Design review: a nanobody against the HMA domain-containing protein from Mycoplasmatota

The target is an HMA domain-containing protein from Mycoplasmatota.

Target sequence: MDMEKHMSIKGITCAGCLNRIDQGLKALGVFKFDYDFVNHDALIFYDDEDTSIDEIIKTINDMGYEANSI

Starting nanobody: QVQLVESGGGLVQPGGSLRLSCAASGSDLTLRLAGWYRQAPGEQRESVASMSRKGITYYADSVKGRFTISRDNAKNTVALQMNSLKPEDTAVYYCHARIRVNGRLGTYWGQGTQVTVSS

Backbone model:
């Protein structure tokens, strides 16, 4: 099932950081990642047959950022 | 035991074409997200193209219009047609897949196949 999840991500300071996160999420099967620099949150679109919200959060945290579900 | 087997690499001249193929071997498996990464010497491994089981595709900007990813879900294979090859496409290409086996989803990599574009 295609999922749309809203989360906060702290620690993103540049476009290169955002691209690194985007590439890591694509490797899990996330097909869209929309980050809002004003509010420091994101919309993440994925198929729950391909990955889970917990796996996505762990991947972002392992990169040194702080991700939380909203 | 699940393995990804790549084939189709080699040496070609600029402007040439190659077709990479990757097959997931094993019983009772479902190929989910599948695609290709590449790594040139001294570079980070980068995503080239991917396709979800439902057909959602991604292409790196550097390959759009030249590379086409395809898959055969019945055979659990993914292929990359590479046209109009350039010297900057020279890299080791790795099959990458998320595969469900006995209800468990995991990430798998092929061993890599060399693609060299040189006159």
């Amino acid at each position: 099932m295609d999922m749309e999840k809203h989360m906060s991500i702290k620690g993103i300071t540049c476009a290169g950081c955002l691209n690194r996160i985007d590439q890591g999420l694509k490797a899990l099967g996330v097909f869209k990642f929309d980050y809002d620099f004003v509010n420091h949150d994101a919309l993440i679109f994925y198929d729950d047959e391909d990955t889970s919200i917990d796996e996505i959060i762990k991947t972002i945290n392992d990169m040194g950022y702080e991700a939380n579900s909203i | 035991q699940v393995q990804l087997v790549e084939s189709g690499g080699g040496l070609v001249q600029p402007g040439g074409s190659l077709r990479l193929s990757c097959a997931a071997s094993g019983s009772d498996l479902t190929l989910r997200l599948a695609g290709w990464y590449r790594q040139a010497p001294g570079e980070q491994r980068e995503s080239v193209a991917s396709m979800s089981r439902k057909g959602i595709t991604y292409y790196a900007d550097s390959v759009k219009g030249r590379f086409t990813i395809s898959r055969d879900n019945a055979k659990n294979t993914v292929a990359l047609q590479m046209n109009s090859l350039k010297p900057e496409d020279t890299a080791v290409y790795y099959c990458h897949a998320r595969i469900r086996v006995n209800g468990r989803l995991g990430t798998y990599w092929g061993q890599g196949t060399q693609v060299t574009v040189s006159s």

Every structure and binding effect described here was computed; none was measured.

Step 1 took the starting design as its reference and made one substitution in CDR1, L33G. The variant was predicted to behave as a badly compromised binder. In the reference, L33 rested against the target's G29, in the loop after a helix. Glycine has no side chain to fill that space, which probably explains the loss, though no reliable pose emerged to show what replaced the contact. The reference stayed as it was.

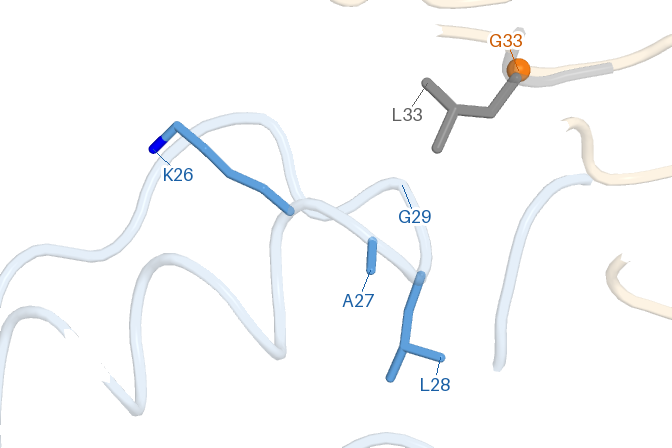
L33G, laid onto the earlier design's pose, with target residues K26, A27, L28 and G29 (old side chain gray, new one orange, target blue). These views use one predicted model apiece and draw its polar contacts as dashes; some don't hold up in repeat predictions, and the text doesn't count them.

Step 2 combined R32E + Y58N + R98N + L105P. The complex was predicted to bind far less tightly than the reference, which was kept. R32 had formed salt bridges with the target's D47 and D50, and R98 another with E55; Y58 had covered K26, and L105 had touched D50. E32 would set a negative charge against acidic residues, a likely source of repulsion. The four changes cannot be separated, and the new contacts could not be modelled dependably.

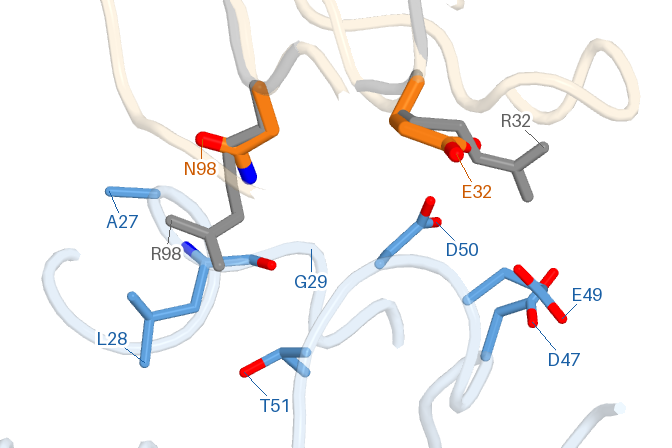
R98N and R32E, laid onto the earlier design's pose, near target residues A27, L28, G29, D47, E49, D50 and T51.

Step 3 combined R32Y + Y58F + H96N + R98H. This variant should bind the target less tightly than the reference, which carried on unchanged. Besides its salt bridge to E55, R98 had used its side chain to hydrogen-bond the backbones of L28 and D50, while H96 sat against A27. Replacing R32 with neutral tyrosine probably cost attraction to D47 and D50. The prediction gave no trustworthy pose, so each substitution's share is unknown.

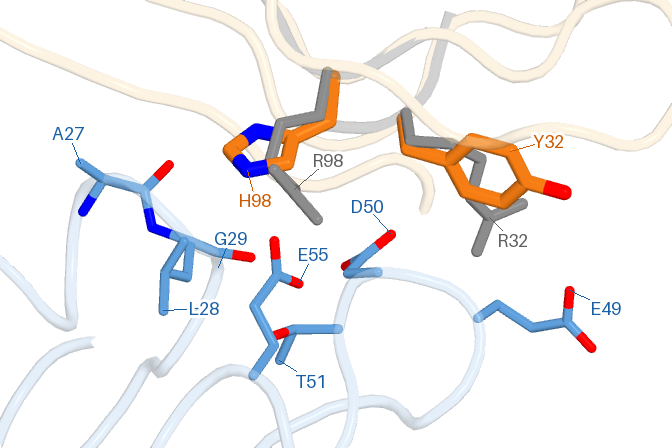
R98H and R32Y, laid onto the earlier design's pose, near target residues A27, L28, G29, E49, D50, T51 and E55.

Step 4 combined Y58N + H96F + R98K + L105Y. What this set does, basically, is reduce predicted binding, and by a large margin; the reference was retained. K98 keeps the positive charge that R98 offered E55, so charge alone was evidently not enough to rescue the group. N58 gives up the aromatic ring that lay over K26, which may have hurt. With the interface unresolved, Y105 cannot be judged from this step.

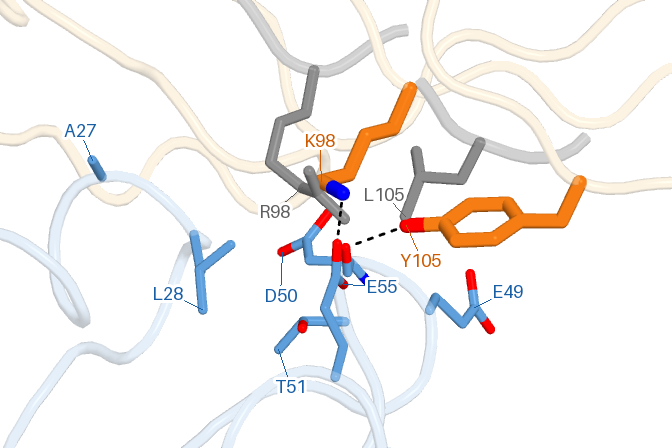
R98K and L105Y near target residues A27, L28, E49, D50, T51 and E55.

Step 5 combined R32P + L33N + R98N + L105A. By prediction, it leaves the binder much weaker, and the reference did not change. Two arginines that had paired with acidic target residues became neutral, and L33, which had met G29, became polar. The lost charge is a reasonable suspect, but the substitutions came together and the model offered no clear view of the altered interface.

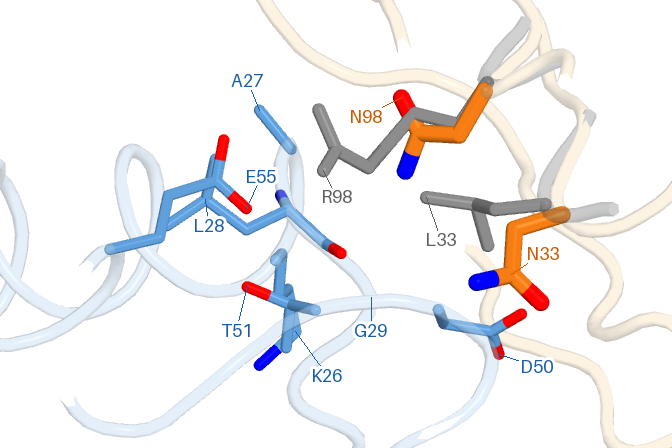
R98N and L33N, laid onto the earlier design's pose, near target residues K26, A27, L28, G29, D50, T51 and E55.

Step 6 combined L33Y + K54N + Y58Q + L105I. Here is a binder predicted to underperform the reference, which was therefore kept. In CDR2, K54 had made salt bridges with the target's D2 and D47; asparagine carries no charge to maintain them. That loss may have contributed, alongside the changes at 33, 58 and 105. No pose was firm enough to divide the blame.

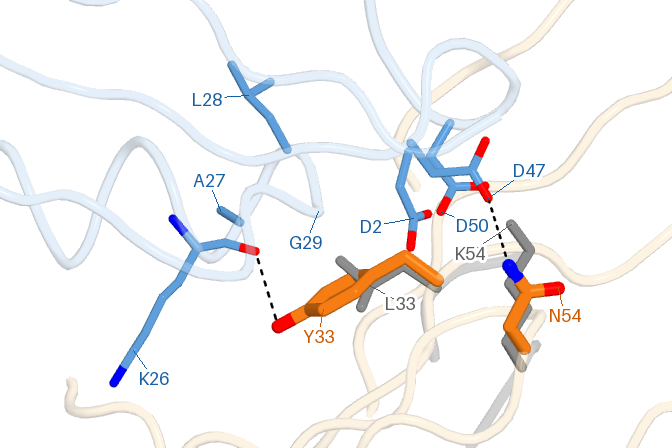
L33Y and K54N near target residues D2, K26, A27, L28, G29, D47 and D50.

Step 7 combined R32H + K54R + R98N + R100G. The variant was predicted to behave as a binder roughly equivalent to the reference, so it was not carried forward. The pose shifted. H32 touched E49 and hydrogen-bonded its backbone, R54 kept the salt bridges to D2 and D47, and N98 hydrogen-bonded E55 and the backbone of D50. G100 lost the salt bridge and backbone hydrogen bond that R100 had made with E49. L33 moved from G29 to L28 and D50, and S50 hydrogen-bonded the backbone of A27, while I56 left F31 and H96 left A27. The gains and losses may simply have offset each other.

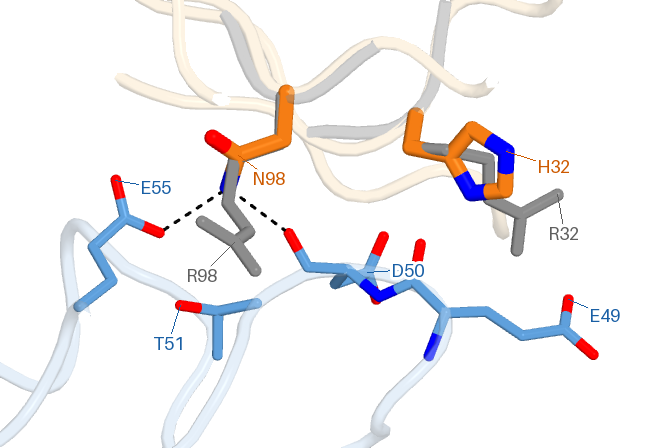
R98N and R32H, with the old binder laid onto the new pose, near target residues E49, D50, T51 and E55.

Step 8 combined R32F + I56V + Y58E + R98D. The complex was predicted to bind much less tightly than the reference, which stood. I56 had rested on F31, in a strand of the target. D98 would reverse the charge that had attracted E55, so repulsion there is a plausible cause. Without a settled model, the other three substitutions remain possible contributors.

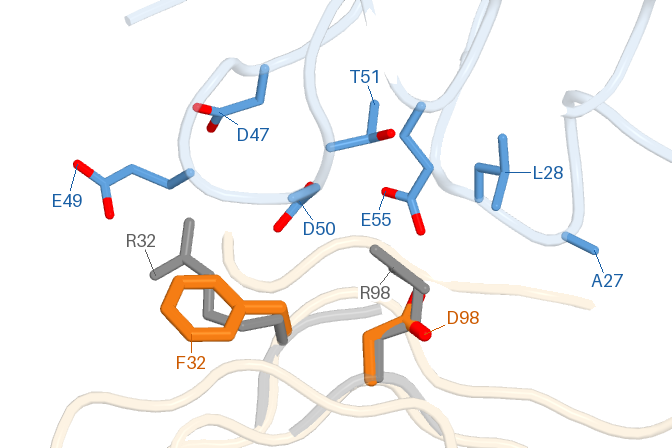
R32F and R98D, laid onto the earlier design's pose, near target residues A27, L28, D47, E49, D50, T51 and E55.

Step 9 made a single substitution in CDR3, L105R. The variant should bind the target less tightly than the reference, which remained in place. L105 had lain against D50, with D48 and E49 close by in sequence. A positive charge might seem welcome there, yet the prediction went the other way. With no dependable new pose, the contacts do not explain why.

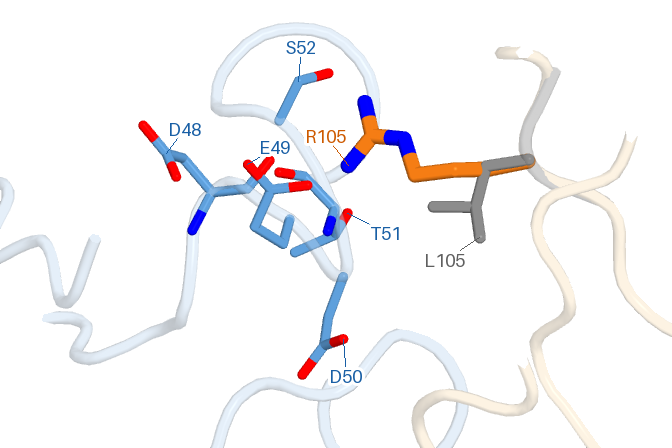
L105R, laid onto the earlier design's pose, near target residues D48, E49, D50, T51 and S52.

Step 10 combined L33V + Y58L + R98P + L105F. What it does, basically, is sharply reduce predicted binding, and the reference was kept. P98 can supply neither the charge that met E55 nor the side-chain hydrogen bonds that R98 gave the backbones of L28 and D50. This is a likely weakness, but V33, L58 and F105 changed at the same time, and their contacts could not be placed.

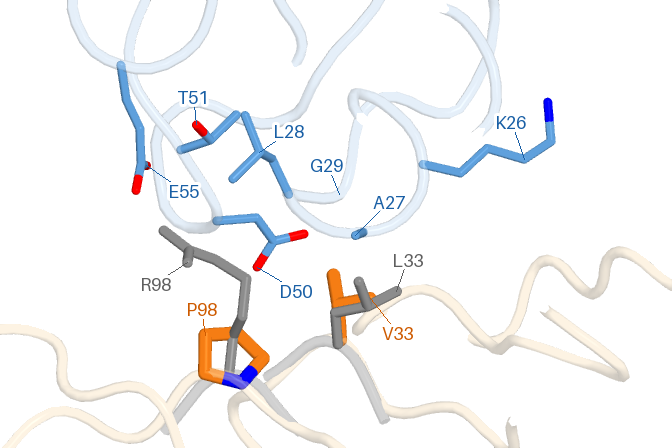
R98P and L33V, laid onto the earlier design's pose, near target residues K26, A27, L28, G29, D50, T51 and E55.

Step 11 combined R32K + L33Q + Y58D + H96Y. By prediction, it leaves the binder weaker, and the reference was unchanged. K32 preserves a positive charge facing D47, E49 and D50, so it is not the obvious culprit. Q33 puts a polar side chain where greasy L33 had been, a more plausible problem. The modelled interface was too uncertain to test that idea.

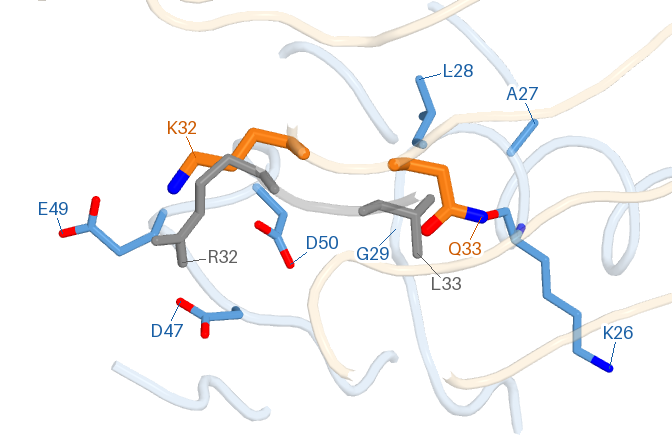
L33Q and R32K near target residues K26, A27, L28, G29, D47, E49 and D50.

Step 12 combined T30I + L33N + I56V + N102R. Here is a binder predicted to fall short of the reference, which was retained. Neither T30 nor N102 had a steady target contact to lose. L33 and I56 did, with G29 and F31 respectively. Swapping leucine for polar asparagine may have weakened the greasy contact, though the combination and the lack of a clear pose leave this open.

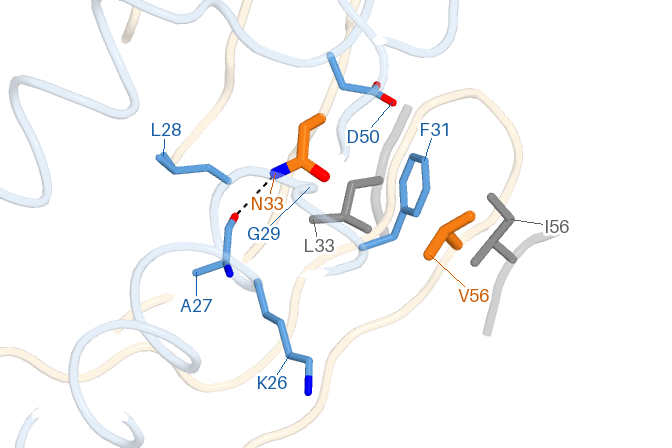
L33N and I56V near target residues K26, A27, L28, G29, F31 and D50.

Step 13 combined L33F + Y58N + H96R + R100Q. The variant was predicted to behave as a severely compromised binder, and the reference stayed. Q100 lacks the charge that R100 had offered E49, but step 7 lost that charge too without a net penalty. The larger side chain at 33 may have fitted poorly instead. The prediction did not resolve the contacts, so this remains a guess.

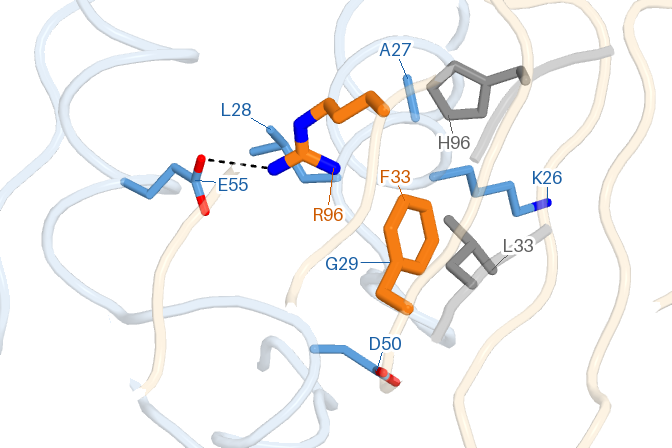
L33F and H96R near target residues K26, A27, L28, G29, D50 and E55.

Step 14 made one substitution, R98Y. The complex was predicted to bind less tightly than the reference, which was kept. Here the effect belongs to position 98 alone. Tyrosine cannot replace arginine's salt bridge with E55, which probably mattered in this setting. What Y98 touched instead could not be established.

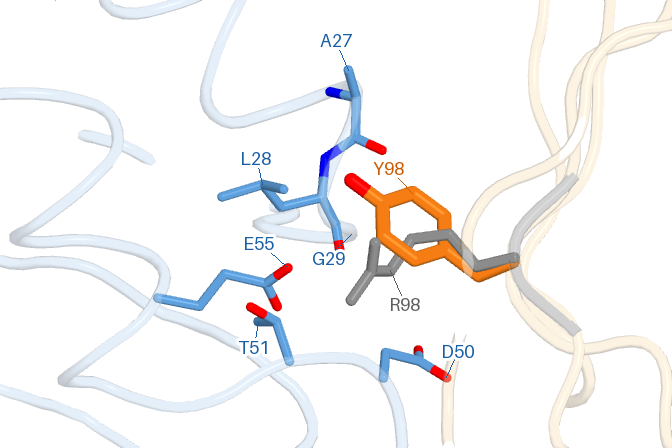
R98Y, laid onto the earlier design's pose, near target residues A27, L28, G29, D50, T51 and E55.

Step 15 made one substitution in CDR2, I56R. This variant should bind the target more tightly than the reference, and it became the new reference. R56 still lay against F31, as I56 had, and added a salt bridge with D2. That extra attraction between opposite charges is the likely benefit. L33's contact with G29 was lost, without cancelling the predicted gain.

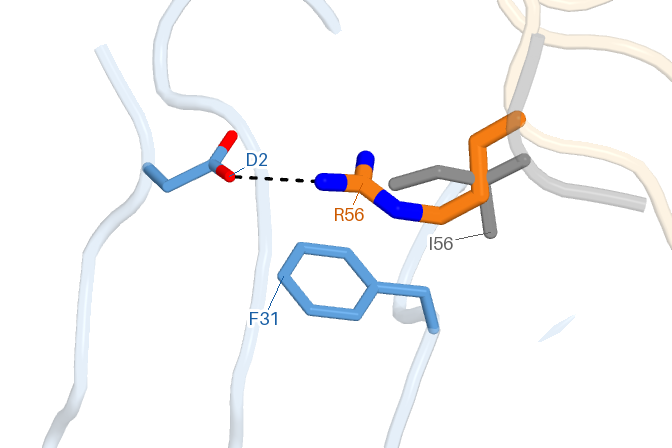
I56R near target residues D2 and F31.

Step 16, built on I56R, combined R32K + A34V + R53H + L105Y. What this set does, basically, is greatly boost predicted binding; all four substitutions were carried forward. K32 held a salt bridge with E49. H53, where R53 had no steady contact, covered D47, E49 and D50 and hydrogen-bonded D50 through both side chain and backbone. Y105 touched and hydrogen-bonded E49, whereas L105 had met D50. V34, like A34, had no steady target contact.

The pose also shifted: L33 gained contacts with L28 and D50, including a backbone hydrogen bond to D50. R56 lost its salt bridge with D2, H96 left A27, and R98 gave up its bond to the D50 backbone. The new polar contacts around E49 and D50 probably helped, but no single substitution can claim the gain.

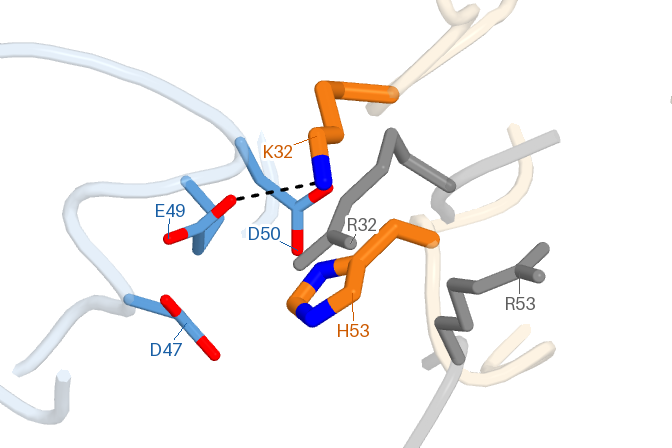
R32K and R53H near target residues D47, E49 and D50.

Step 17 made one substitution on this updated reference, L33V. By prediction, it leaves the binder far weaker, so L33 was kept. V33 retained the contacts with L28 and D50 and the backbone hydrogen bond to D50. Elsewhere, S50 bonded the K26 backbone, K54 regained D2, and R98 exchanged the backbones of D48 and E49 for that of D50. Valine's smaller side chain may fill the site less well, but the listed contacts do not account for so large a drop.

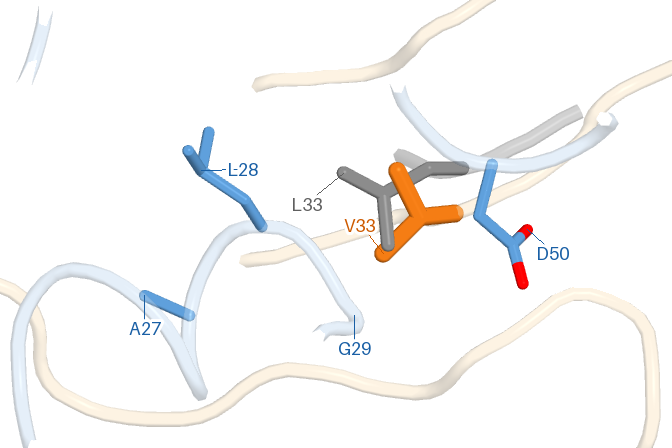
L33V near target residues A27, L28, G29 and D50.

Step 18 made one substitution, Y105F. Here is a binder predicted to underperform the reference, which kept its tyrosine. F105 still lay against E49 but lost the hydrogen bond, because phenylalanine lacks tyrosine's hydroxyl. That is the likeliest reason for the decline. A new hydrogen bond between H96 and E55 did not make up for it.

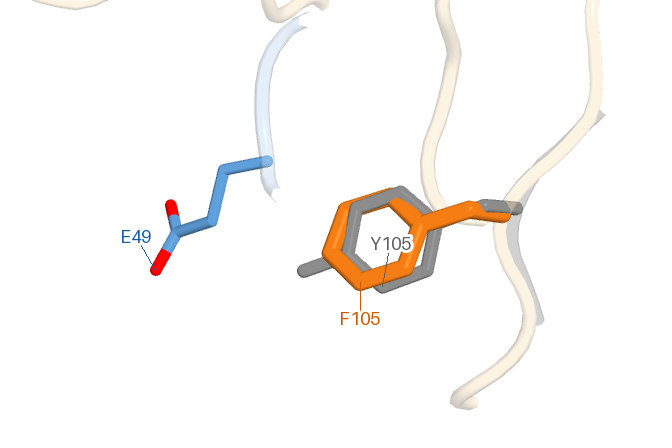
Y105F near target residue E49.

Step 19 combined L33I + R56S + Y58R + Y105W. The variant was predicted to behave as a greatly compromised binder, and the reference was left unchanged. Y58 had hydrogen-bonded Q23 and covered K26 and A27; R58 would bring a positive charge towards K26, so repulsion is plausible. The other changes removed R56 from F31 and Y105 from E49. No convincing pose was available to separate their effects.

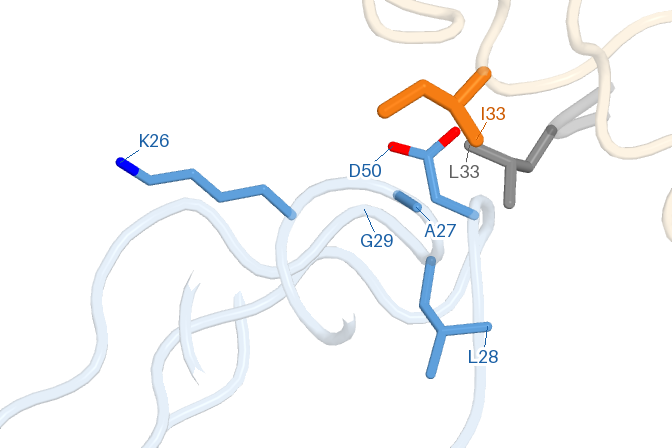
L33I near target residues K26, A27, L28, G29 and D50.

The best design overall is the one reached at step 16, carrying R32K + A34V + R53H + I56R + L105Y. It is predicted to bind far better than the starting nanobody.

Final sequence: QVQLVESGGGLVQPGGSLRLSCAASGSDLTLKLVGWYRQAPGEQRESVASMSHKGRTYYADSVKGRFTISRDNAKNTVALQMNSLKPEDTAVYYCHARIRVNGRYGTYWGQGTQVTVSS

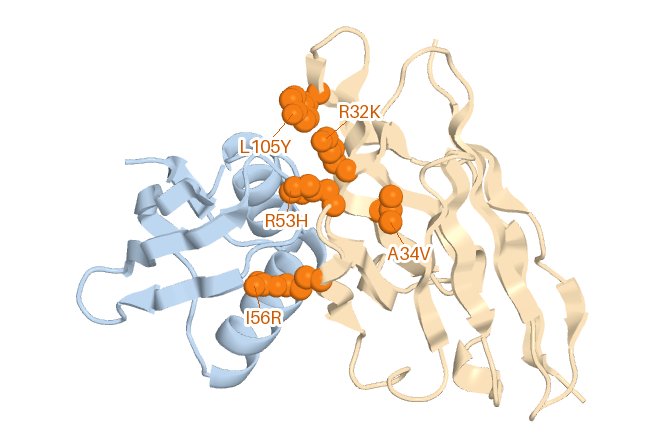
The whole final complex, with the target pale blue, the binder pale orange and the side chains that differ from the start shown as orange spheres.

For this target, the predictions favor a binder that meets the acidic stretch D47 to D50 with positive charge and hydrogen bonds, and the K26 to L28 region with well-fitted greasy and aromatic side chains. Leucine at 33 has the firmest support: glycine and valine each failed alone, and every other replacement sat in a losing set. At 105, tyrosine's ring and hydroxyl suit E49; losing the hydroxyl was costly, and arginine did poorly in the original setting.

Arginine at 56 helped when tested alone, and still covers F31 in the final model. Lysine at 32 and histidine at 53 look well matched to the acidic stretch, but their individual value is untested. Keep Y58, which reaches Q23, K26 and A27, and R98, which now bonds the backbones of D48 and E49. The case for Y58 rests only on combined changes; R98Y was unfavorable alone, though R98N was tolerated within one shifted set. Avoid adding negative charge at 32 or 98, and avoid trimming or enlarging L33. A preserved contact is no guarantee of preserved binding, as L33V showed.